# A minibinder against ribosome-binding factor A

A loop phenylalanine is the aromatic landmark of this site on ribosome-binding factor A from the PVC group of bacteria. Beside it runs a helix with a hydrophobic face, followed by a proline-rich tail.

Target sequence: MGVDRLQRLDSLLKRVIAESMHTVMQGDTVAPGLITVTGVKCGKDLRDATVDVSVFGDDKLKETAIHHLQHNARKFQAIINREVRMKFTPRLCFKLDLSLEKGDEVLAILDKLPPVKD

Starting binder: SLFDSLREIYEKYKNGEPYDLLAALAVALVERGPGKYSSSVVREIKRIFRKAIRKVRRLRREAGEDTPELRRALRREMREMFNELMALLEANQ

In silico complex, binder last:
């Protein structure tokens, strides 16, 4: 397996985690819309994955978000197990992305605008 | 109520990090807006946000560091973005 296949796996995991964010974090004190998955890097043995997230808000909100994401890691892992064919479902470690440049993350929120009905 | 929510967000975030304001406005549009938007309104919302983001990026690049002049320029651009957004939404109620 070349680097391309591992990168495709990282991208797939990123999409699945991002798409399940509202479901897993429903009712959380941190609005799921303020959380953006900015990267996923799966370890070479496919047993662990680091999930980088951007969180909009002050430092307290950012720390709360990471704690709650990590608390719910098994729910994300269950969804991955169901939707992604892997030998092992990786253990997720959530880390803050502290980049000040968050323009792409804002645009990603807007991709969720409700579609036109009819 | 969406308009009230957007105004409250603007007042809360207008003096802080521009991306926090933009994200909060975006979340409100997604979660508190009408059940649907026309495709033209969606395109205009995205255009307004992309324009604001380009201006933030340009101003930060040109300034090179966080200065009072940069912060004032960013606040002005966020106000203009907010006014443009509100005008768009009012016109398309």
């Amino acid at each position: 397996m070349g680097v391309d296949r591992l990168q495709r796996l990282d991208s797939l995991l990123k999409r699945v985690i991002a798409e399940s964010m509202h479901t897993v974090m429903q009712g959380d004190t941190v609005a799921p819309g303020l959380i953006t998955v900015t990267g996923v890097k799966c370890g070479k043995d496919l047993r662990d994955a680091t999930v980088d997230v951007s969180v909009f808000g002050d430092d307290k909100l950012k720390e709360t978000a990471i704690h709650h994401l990590q608390h719910n890691a098994r729910k994300f892992q269950a969804i991955i197990n169901r939707e992604v064919r892997m030998k092992f479902t990786p253990r997720l470690c959530f880390k803050l992305d502290l980049s000040l440049e968050k323009g792409d993350e804002v645009l990603a929120i807007l991709d969720k605008l409700p579609p036109v009905k009819d | 109520s969406l308009f009230d929510s957007l105004r409250e967000i603007y007042e809360k975030y207008k003096n802080g990090e521009p991306y926090d304001l933009l994200a909060a406005l975006a979340v409100a549009l997604v979660e508190r807006g009408p059940g649907k938007y026309s495709s033209s309104v969606v395109r205009e919302i995205k255009r307004i946000f992309r324009k604001a983001i380009r201006k933030v990026r340009r101003l930060r690049r040109e300034a090179g560091e966080d200065t009072p002049e940069l912060r004032r320029a960013l606040r002005r651009e966020m106000r203009e973005m907010f006014n443009e957004l509100m005008a768009l939404l009012e016109a398309n109620q």

All structures and binding changes here are computed, and none has been measured.

In the starting design, binder helix 2 meets target F56, and helices 2 and 3 together cover target V106, L107, I109, L110 and L113. The loop connecting them lies by the target's tail. Each mutant is made from the working design, the best so far, and replaces it only if predicted to bind better.

## The binder's loops

With P34G, the binder is predicted to grip the target about as well as before. The loop proline only grazes target P114, and glycine likewise just brushes L113 and P114. Binder G35 and Y37 gain backbone hydrogen bonds to the tail, but Y37 loses its packing there, so the changes may cancel.

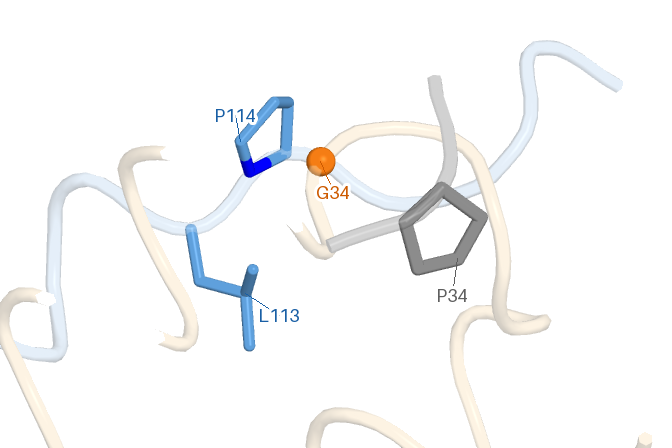
P34G near target L113 and P114, with the old binder laid onto the new pose, the old side chain gray, the new residue orange and the target blue. In every panel, a dashed line is a polar contact in that particular model; only those that persist from model to model count as bonds in the text.

If you make K36Y, predicted binding stays about level. The loop lysine only skims target P114, P115 and K117, and tyrosine finds no lasting partner, so little is lost or gained.

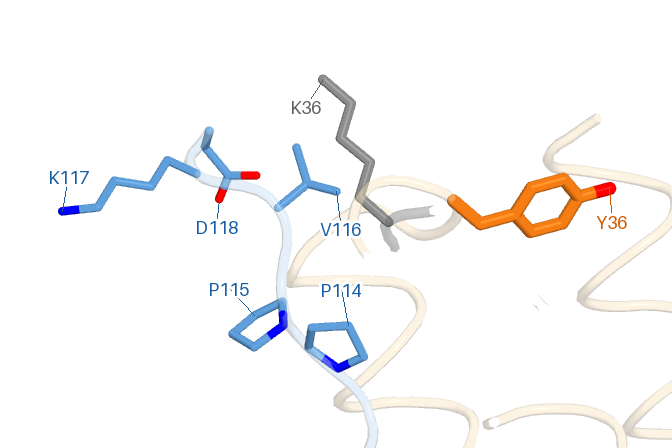
K36Y beside the target's tail, P114 to D118.

For E17D+G33A, the computed verdict is favorable, and this mutant becomes the working design. Neither loop position touches much: 17 loses a faint contact with target L100, and 33 gains one with target L113. Nearby, however, binder P34 settles against target P114, while binder G35 and Y37 form backbone hydrogen bonds with P114 and V116. This closer fit to the tail may outweigh the hydrogen bonds that binder Y19 and D20 lose to target E101 and G57.

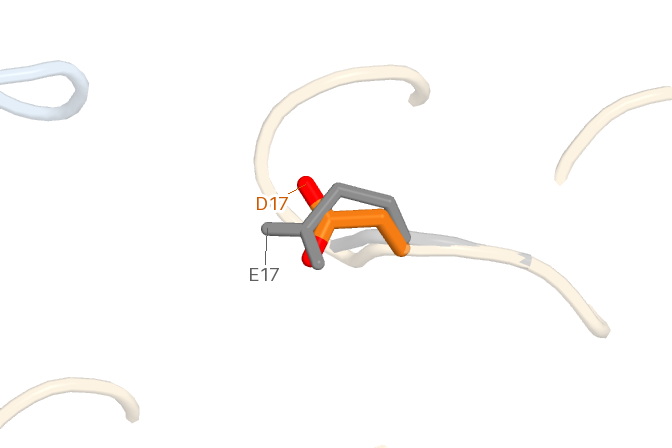
E17D, with the old binder overlaid on the new pose and no target residue near enough to draw.

## Helix 2, from the phenylalanine to the hydrophobic face

Set against the working design, D20Y+R61E is predicted to bind better, and both substitutions are kept. Binder D20 hardly reaches target F56, whereas tyrosine packs against it, a natural pairing of aromatic rings. Position 61, on helix 3, has no steady target contact in either form. Y20 is thus the likelier cause, though this pair alone cannot establish that.

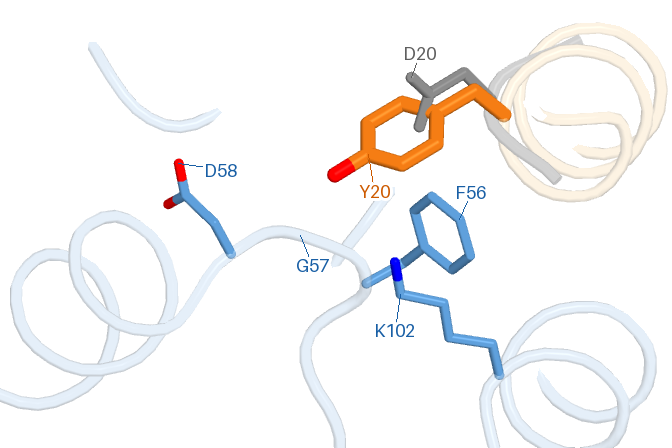
D20Y with target F56, G57, D58 and K102.

With A26I+G35F, the modelled grip weakens. Isoleucine meets target I109 and L110 just as alanine does, but its helix 2 neighbors L22, V27 and V30 lose contacts, which suggests crowding. In the loop, phenylalanine gives up glycine's backbone hydrogen bond to target P114 and makes no steady contact in return. Either substitution could be responsible.

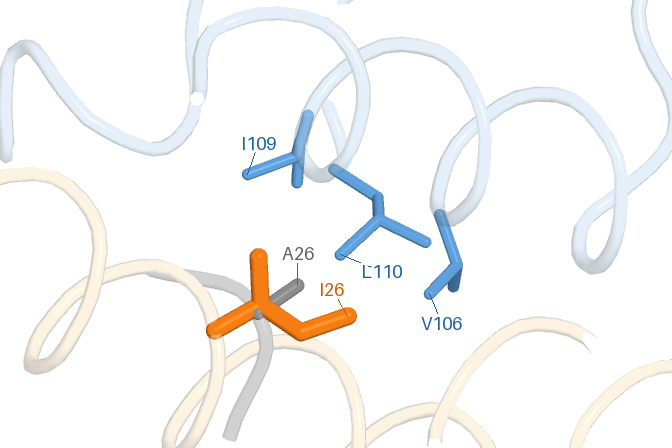
A26I facing target V106, I109 and L110.

If you make L22Y, predicted binding goes up, and Y22 joins the working design. Both side chains rest on target V106 from helix 2. With tyrosine present, binder Y20 also reaches target K102, although binder V30 leaves target I109. The broader ring may cover the valine better or help seat this end of the helix.

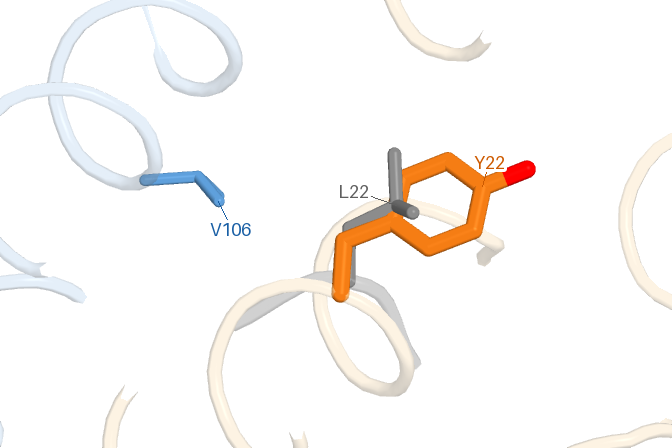
L22Y against target V106.

For the reversion Y20D, the computed verdict is strongly unfavorable. Aspartate still touches target F56 and even hydrogen-bonds to the G57 backbone, but the contact with K102 goes, as does binder E31's packing on target H22. This single substitution isolates the value of Y20: a small charged group appears to be a poor replacement for a ring spanning F56 and K102.

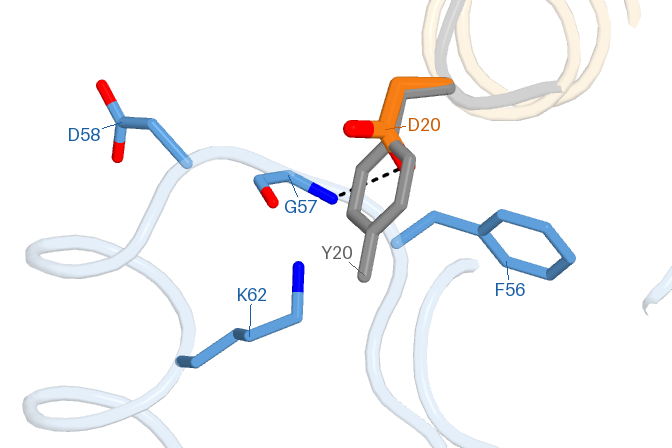
Y20D near target F56, G57, D58 and K62, with the old binder overlaid on the new pose.

## The connecting loop and the flanking helices

Compared with the working design, P34G+R71E is predicted to bind about equally well and is not kept. Glycine loosens the loop's contact with target P114, while binder V30 and I45 pick up target I109 and L113, perhaps in compensation. Position 71, on helix 4, has no steady target contact before or after.

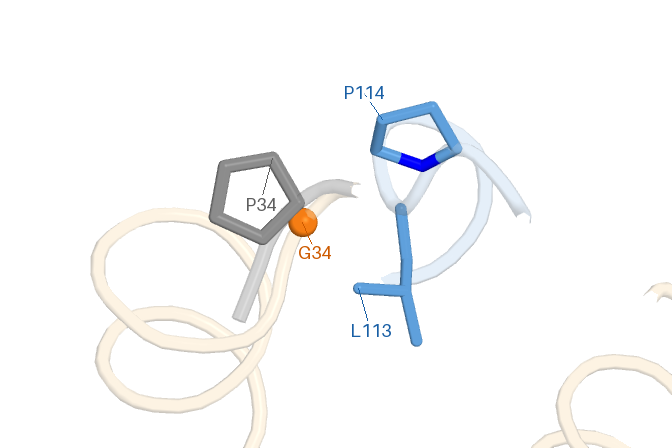
P34G beside target L113 and P114.

With Y19F+I53V, the binder is expected to hold the target far less well. On helix 2, phenylalanine keeps tyrosine's contacts with target F56, K102 and G103. On helix 3, the shorter valine keeps target G103 and V106 but no longer reaches L107. That gap is a plausible cause, although the missing tyrosine hydroxyl may also matter.

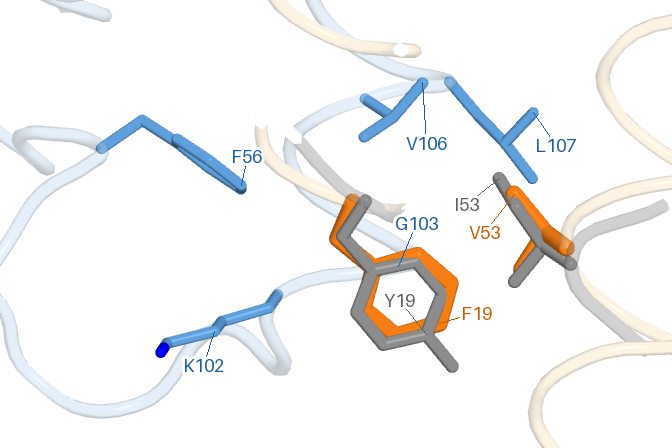
Y19F+I53V with target F56, K102, G103, V106 and L107.

If you make F3L+Y20D, predicted binding falls sharply. Position 3, on helix 1, makes no steady target contact as either residue. Aspartate at 20 loses target K102 and only grazes F56. Since Y20D alone is so costly, it could account for the whole drop.

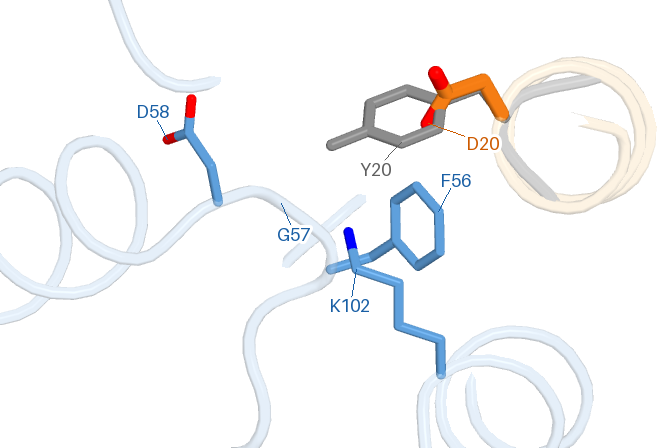
Y20D, from F3L+Y20D, with target F56, G57, D58 and K102.

For Y20D+P34S, the modelled verdict is again strongly unfavorable. Serine preserves the loop's contact with target P114, but D20 scarcely meets target F56, and binder E31 loses both its hydrogen bond and its packing with target H22. The missing Y20 ring is the simplest explanation.

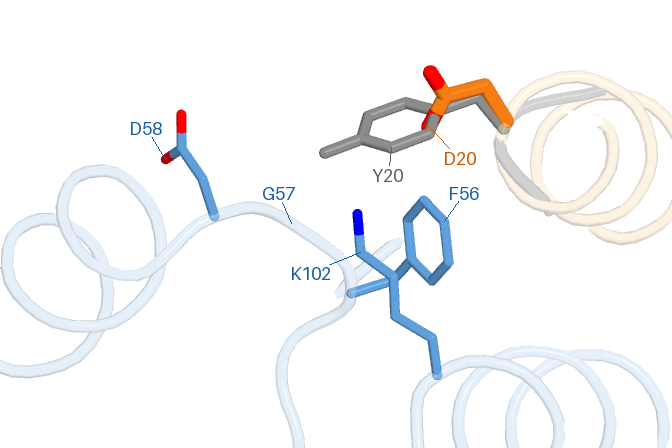
Y20D, from Y20D+P34S, with target F56, G57, D58 and K102.

Set against the working design, the reversion A33G is predicted to bind worse. The binder's alanine only brushes target L113, yet without it the loop loses its backbone hydrogen bonds to target P114 and V116, and binder V42 leaves target P115. Alanine allows fewer backbone conformations than glycine, so it probably helps hold the loop in a shape that fits the tail.

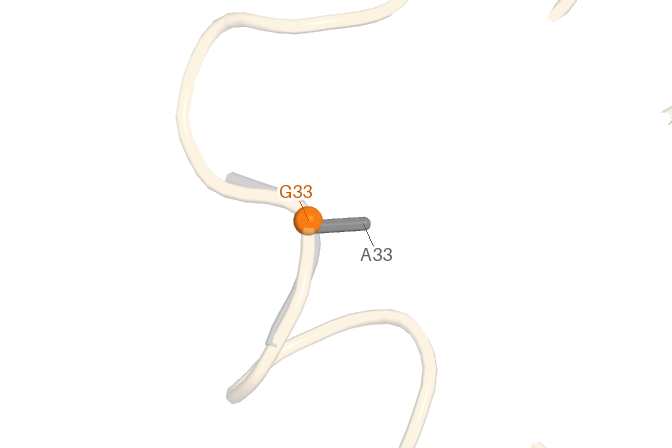
Binder A33G, with no target residue near enough to draw.

## Along the target's helix

With Y22L+L29T, the predicted grip is far weaker. Leucine at 22 still meets target V106, but binder Y20 loses target K102, undoing the gain seen with L22Y. Further along helix 2, the smaller, more polar threonine drops a light contact with target L110. The reversion probably explains part of the loss, and the share due to T29 is unknown.

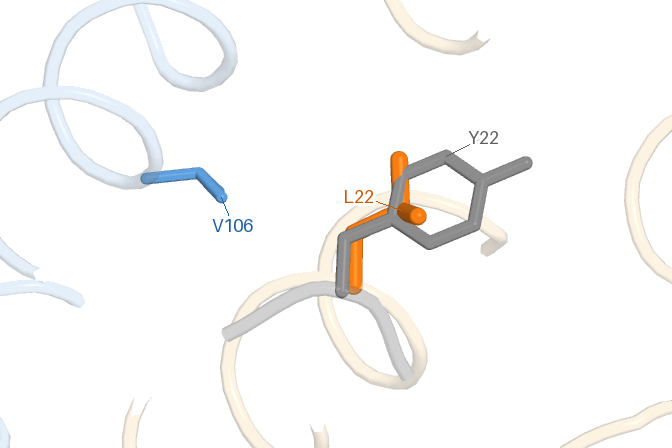
Y22L against target V106.

If you make Y19A+R50V, computed binding goes down. Alanine still touches target F56 and K102 but cannot reach G103, and binder Y20 again loses K102. On helix 3, valine keeps arginine's contact with target L107. A new salt bridge from binder D17 to target K102 apparently fails to compensate. Removing the whole ring here costs less than Y19F+I53V, which hints, without proving it, that I53V drives that earlier loss.

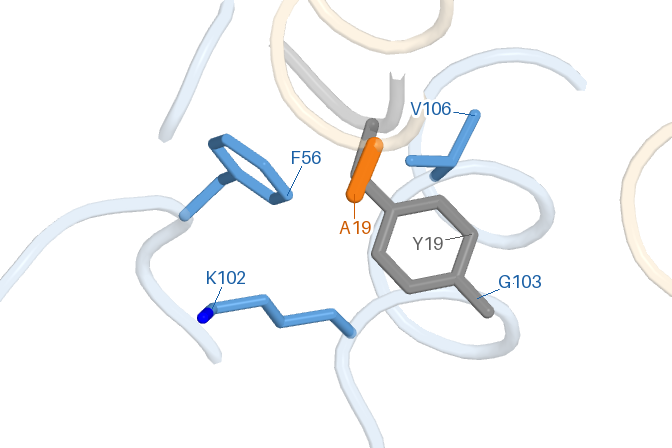
Y19A with target F56, K102, G103 and V106.

For A23W+K46N, the predicted verdict is strongly unfavorable. Binder A23 sits against target F56, whereas tryptophan lies on target E105 and I109, and binder Y19 and Y20 both lose F56. The bulky ring seems to pry this cluster apart. On helix 3, neutral asparagine keeps target L110 but forfeits lysine's salt bridge with D111, so both substitutions may contribute.

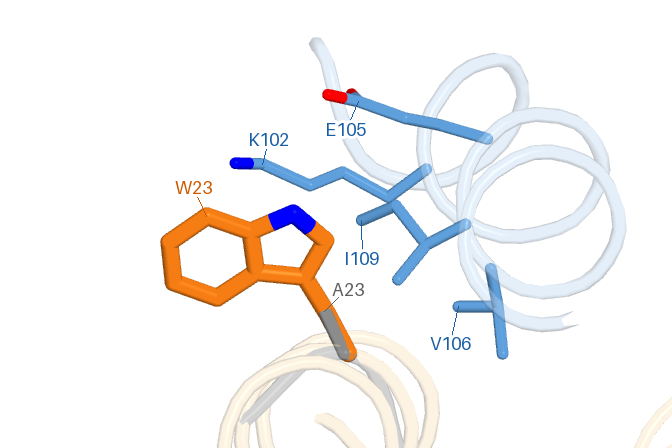
A23W near target K102, E105, V106 and I109, with the old binder overlaid on the new pose.

## The rim of the interface

Compared with the working design, E31L+R57K is predicted to bind worse. At the end of helix 2, leucine touches target H22 but cannot make glutamate's hydrogen bond to it. On helix 3, lysine preserves arginine's salt bridge with target E101. Binder Y22 and F49 also slip off target V106, and neither substitution can be singled out as the cause.

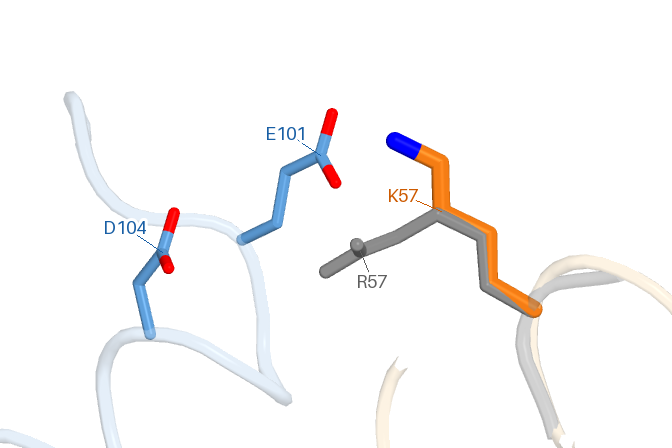
R57K with target E101 and D104.

With Y19W+Y37I, the modelled grip is weaker. Tryptophan retains target F56, K102 and G103, and isoleucine retains the backbone hydrogen bond to target V116, so their own contacts do not explain the drop. Binder P34 and G35 both let go of target P114, which may indicate a less well seated loop.

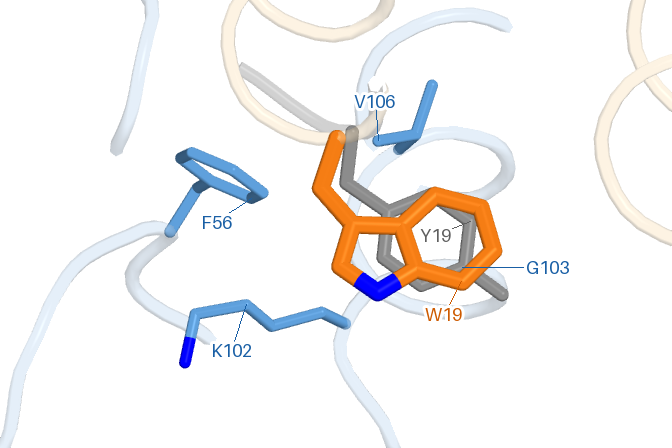
Y19W with target F56, K102, G103 and V106.

## The whole interface

The best design is the one reached with L22Y. It carries E17D+D20Y+L22Y+G33A+R61E and is predicted to bind far better than the starting binder, with a confidently modelled interface.

Final binder: SLFDSLREIYEKYKNGDPYYLYAALAVALVERAPGKYSSSVVREIKRIFRKAIRKVRRLREEAGEDTPELRRALRREMREMFNELMALLEANQ

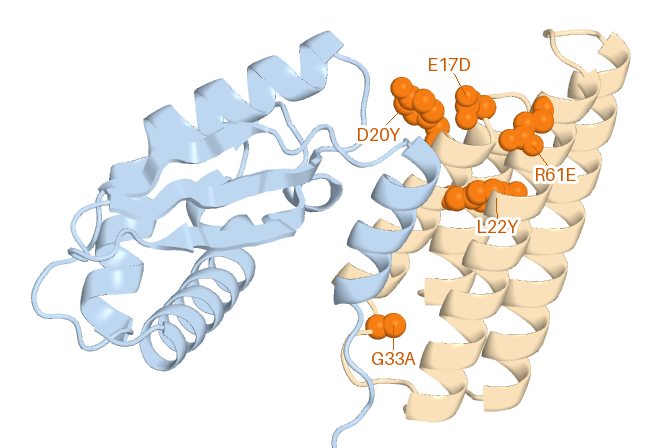
The final complex, with the target pale blue, the binder pale orange and side chains that differ from the start shown as orange spheres.

The predictions favor aromatic coverage of target F56, K102 and V106. Single substitutions support tyrosine over aspartate at binder position 20 and over leucine at 22. They also support alanine over glycine at 33, in a loop whose G35 and Y37 pair with the backbone of the target's tail. Binder positions 34 and 36 look tolerant, and D17 and E61 have no demonstrated benefit of their own.

The target's hydrophobic face is covered by nonpolar binder residues, including A26, V27, V30, F49 and I53. Around them, binder K46 and R57 supply positive charge for target D111 and E101, and binder E31 hydrogen-bonds to target H22. On the less certain evidence of paired substitutions, the predictions favor keeping those polar partners, tyrosine at 19 and the full reach of isoleucine at 53, and avoiding bulky side chains at binder positions 23, 26 and 35.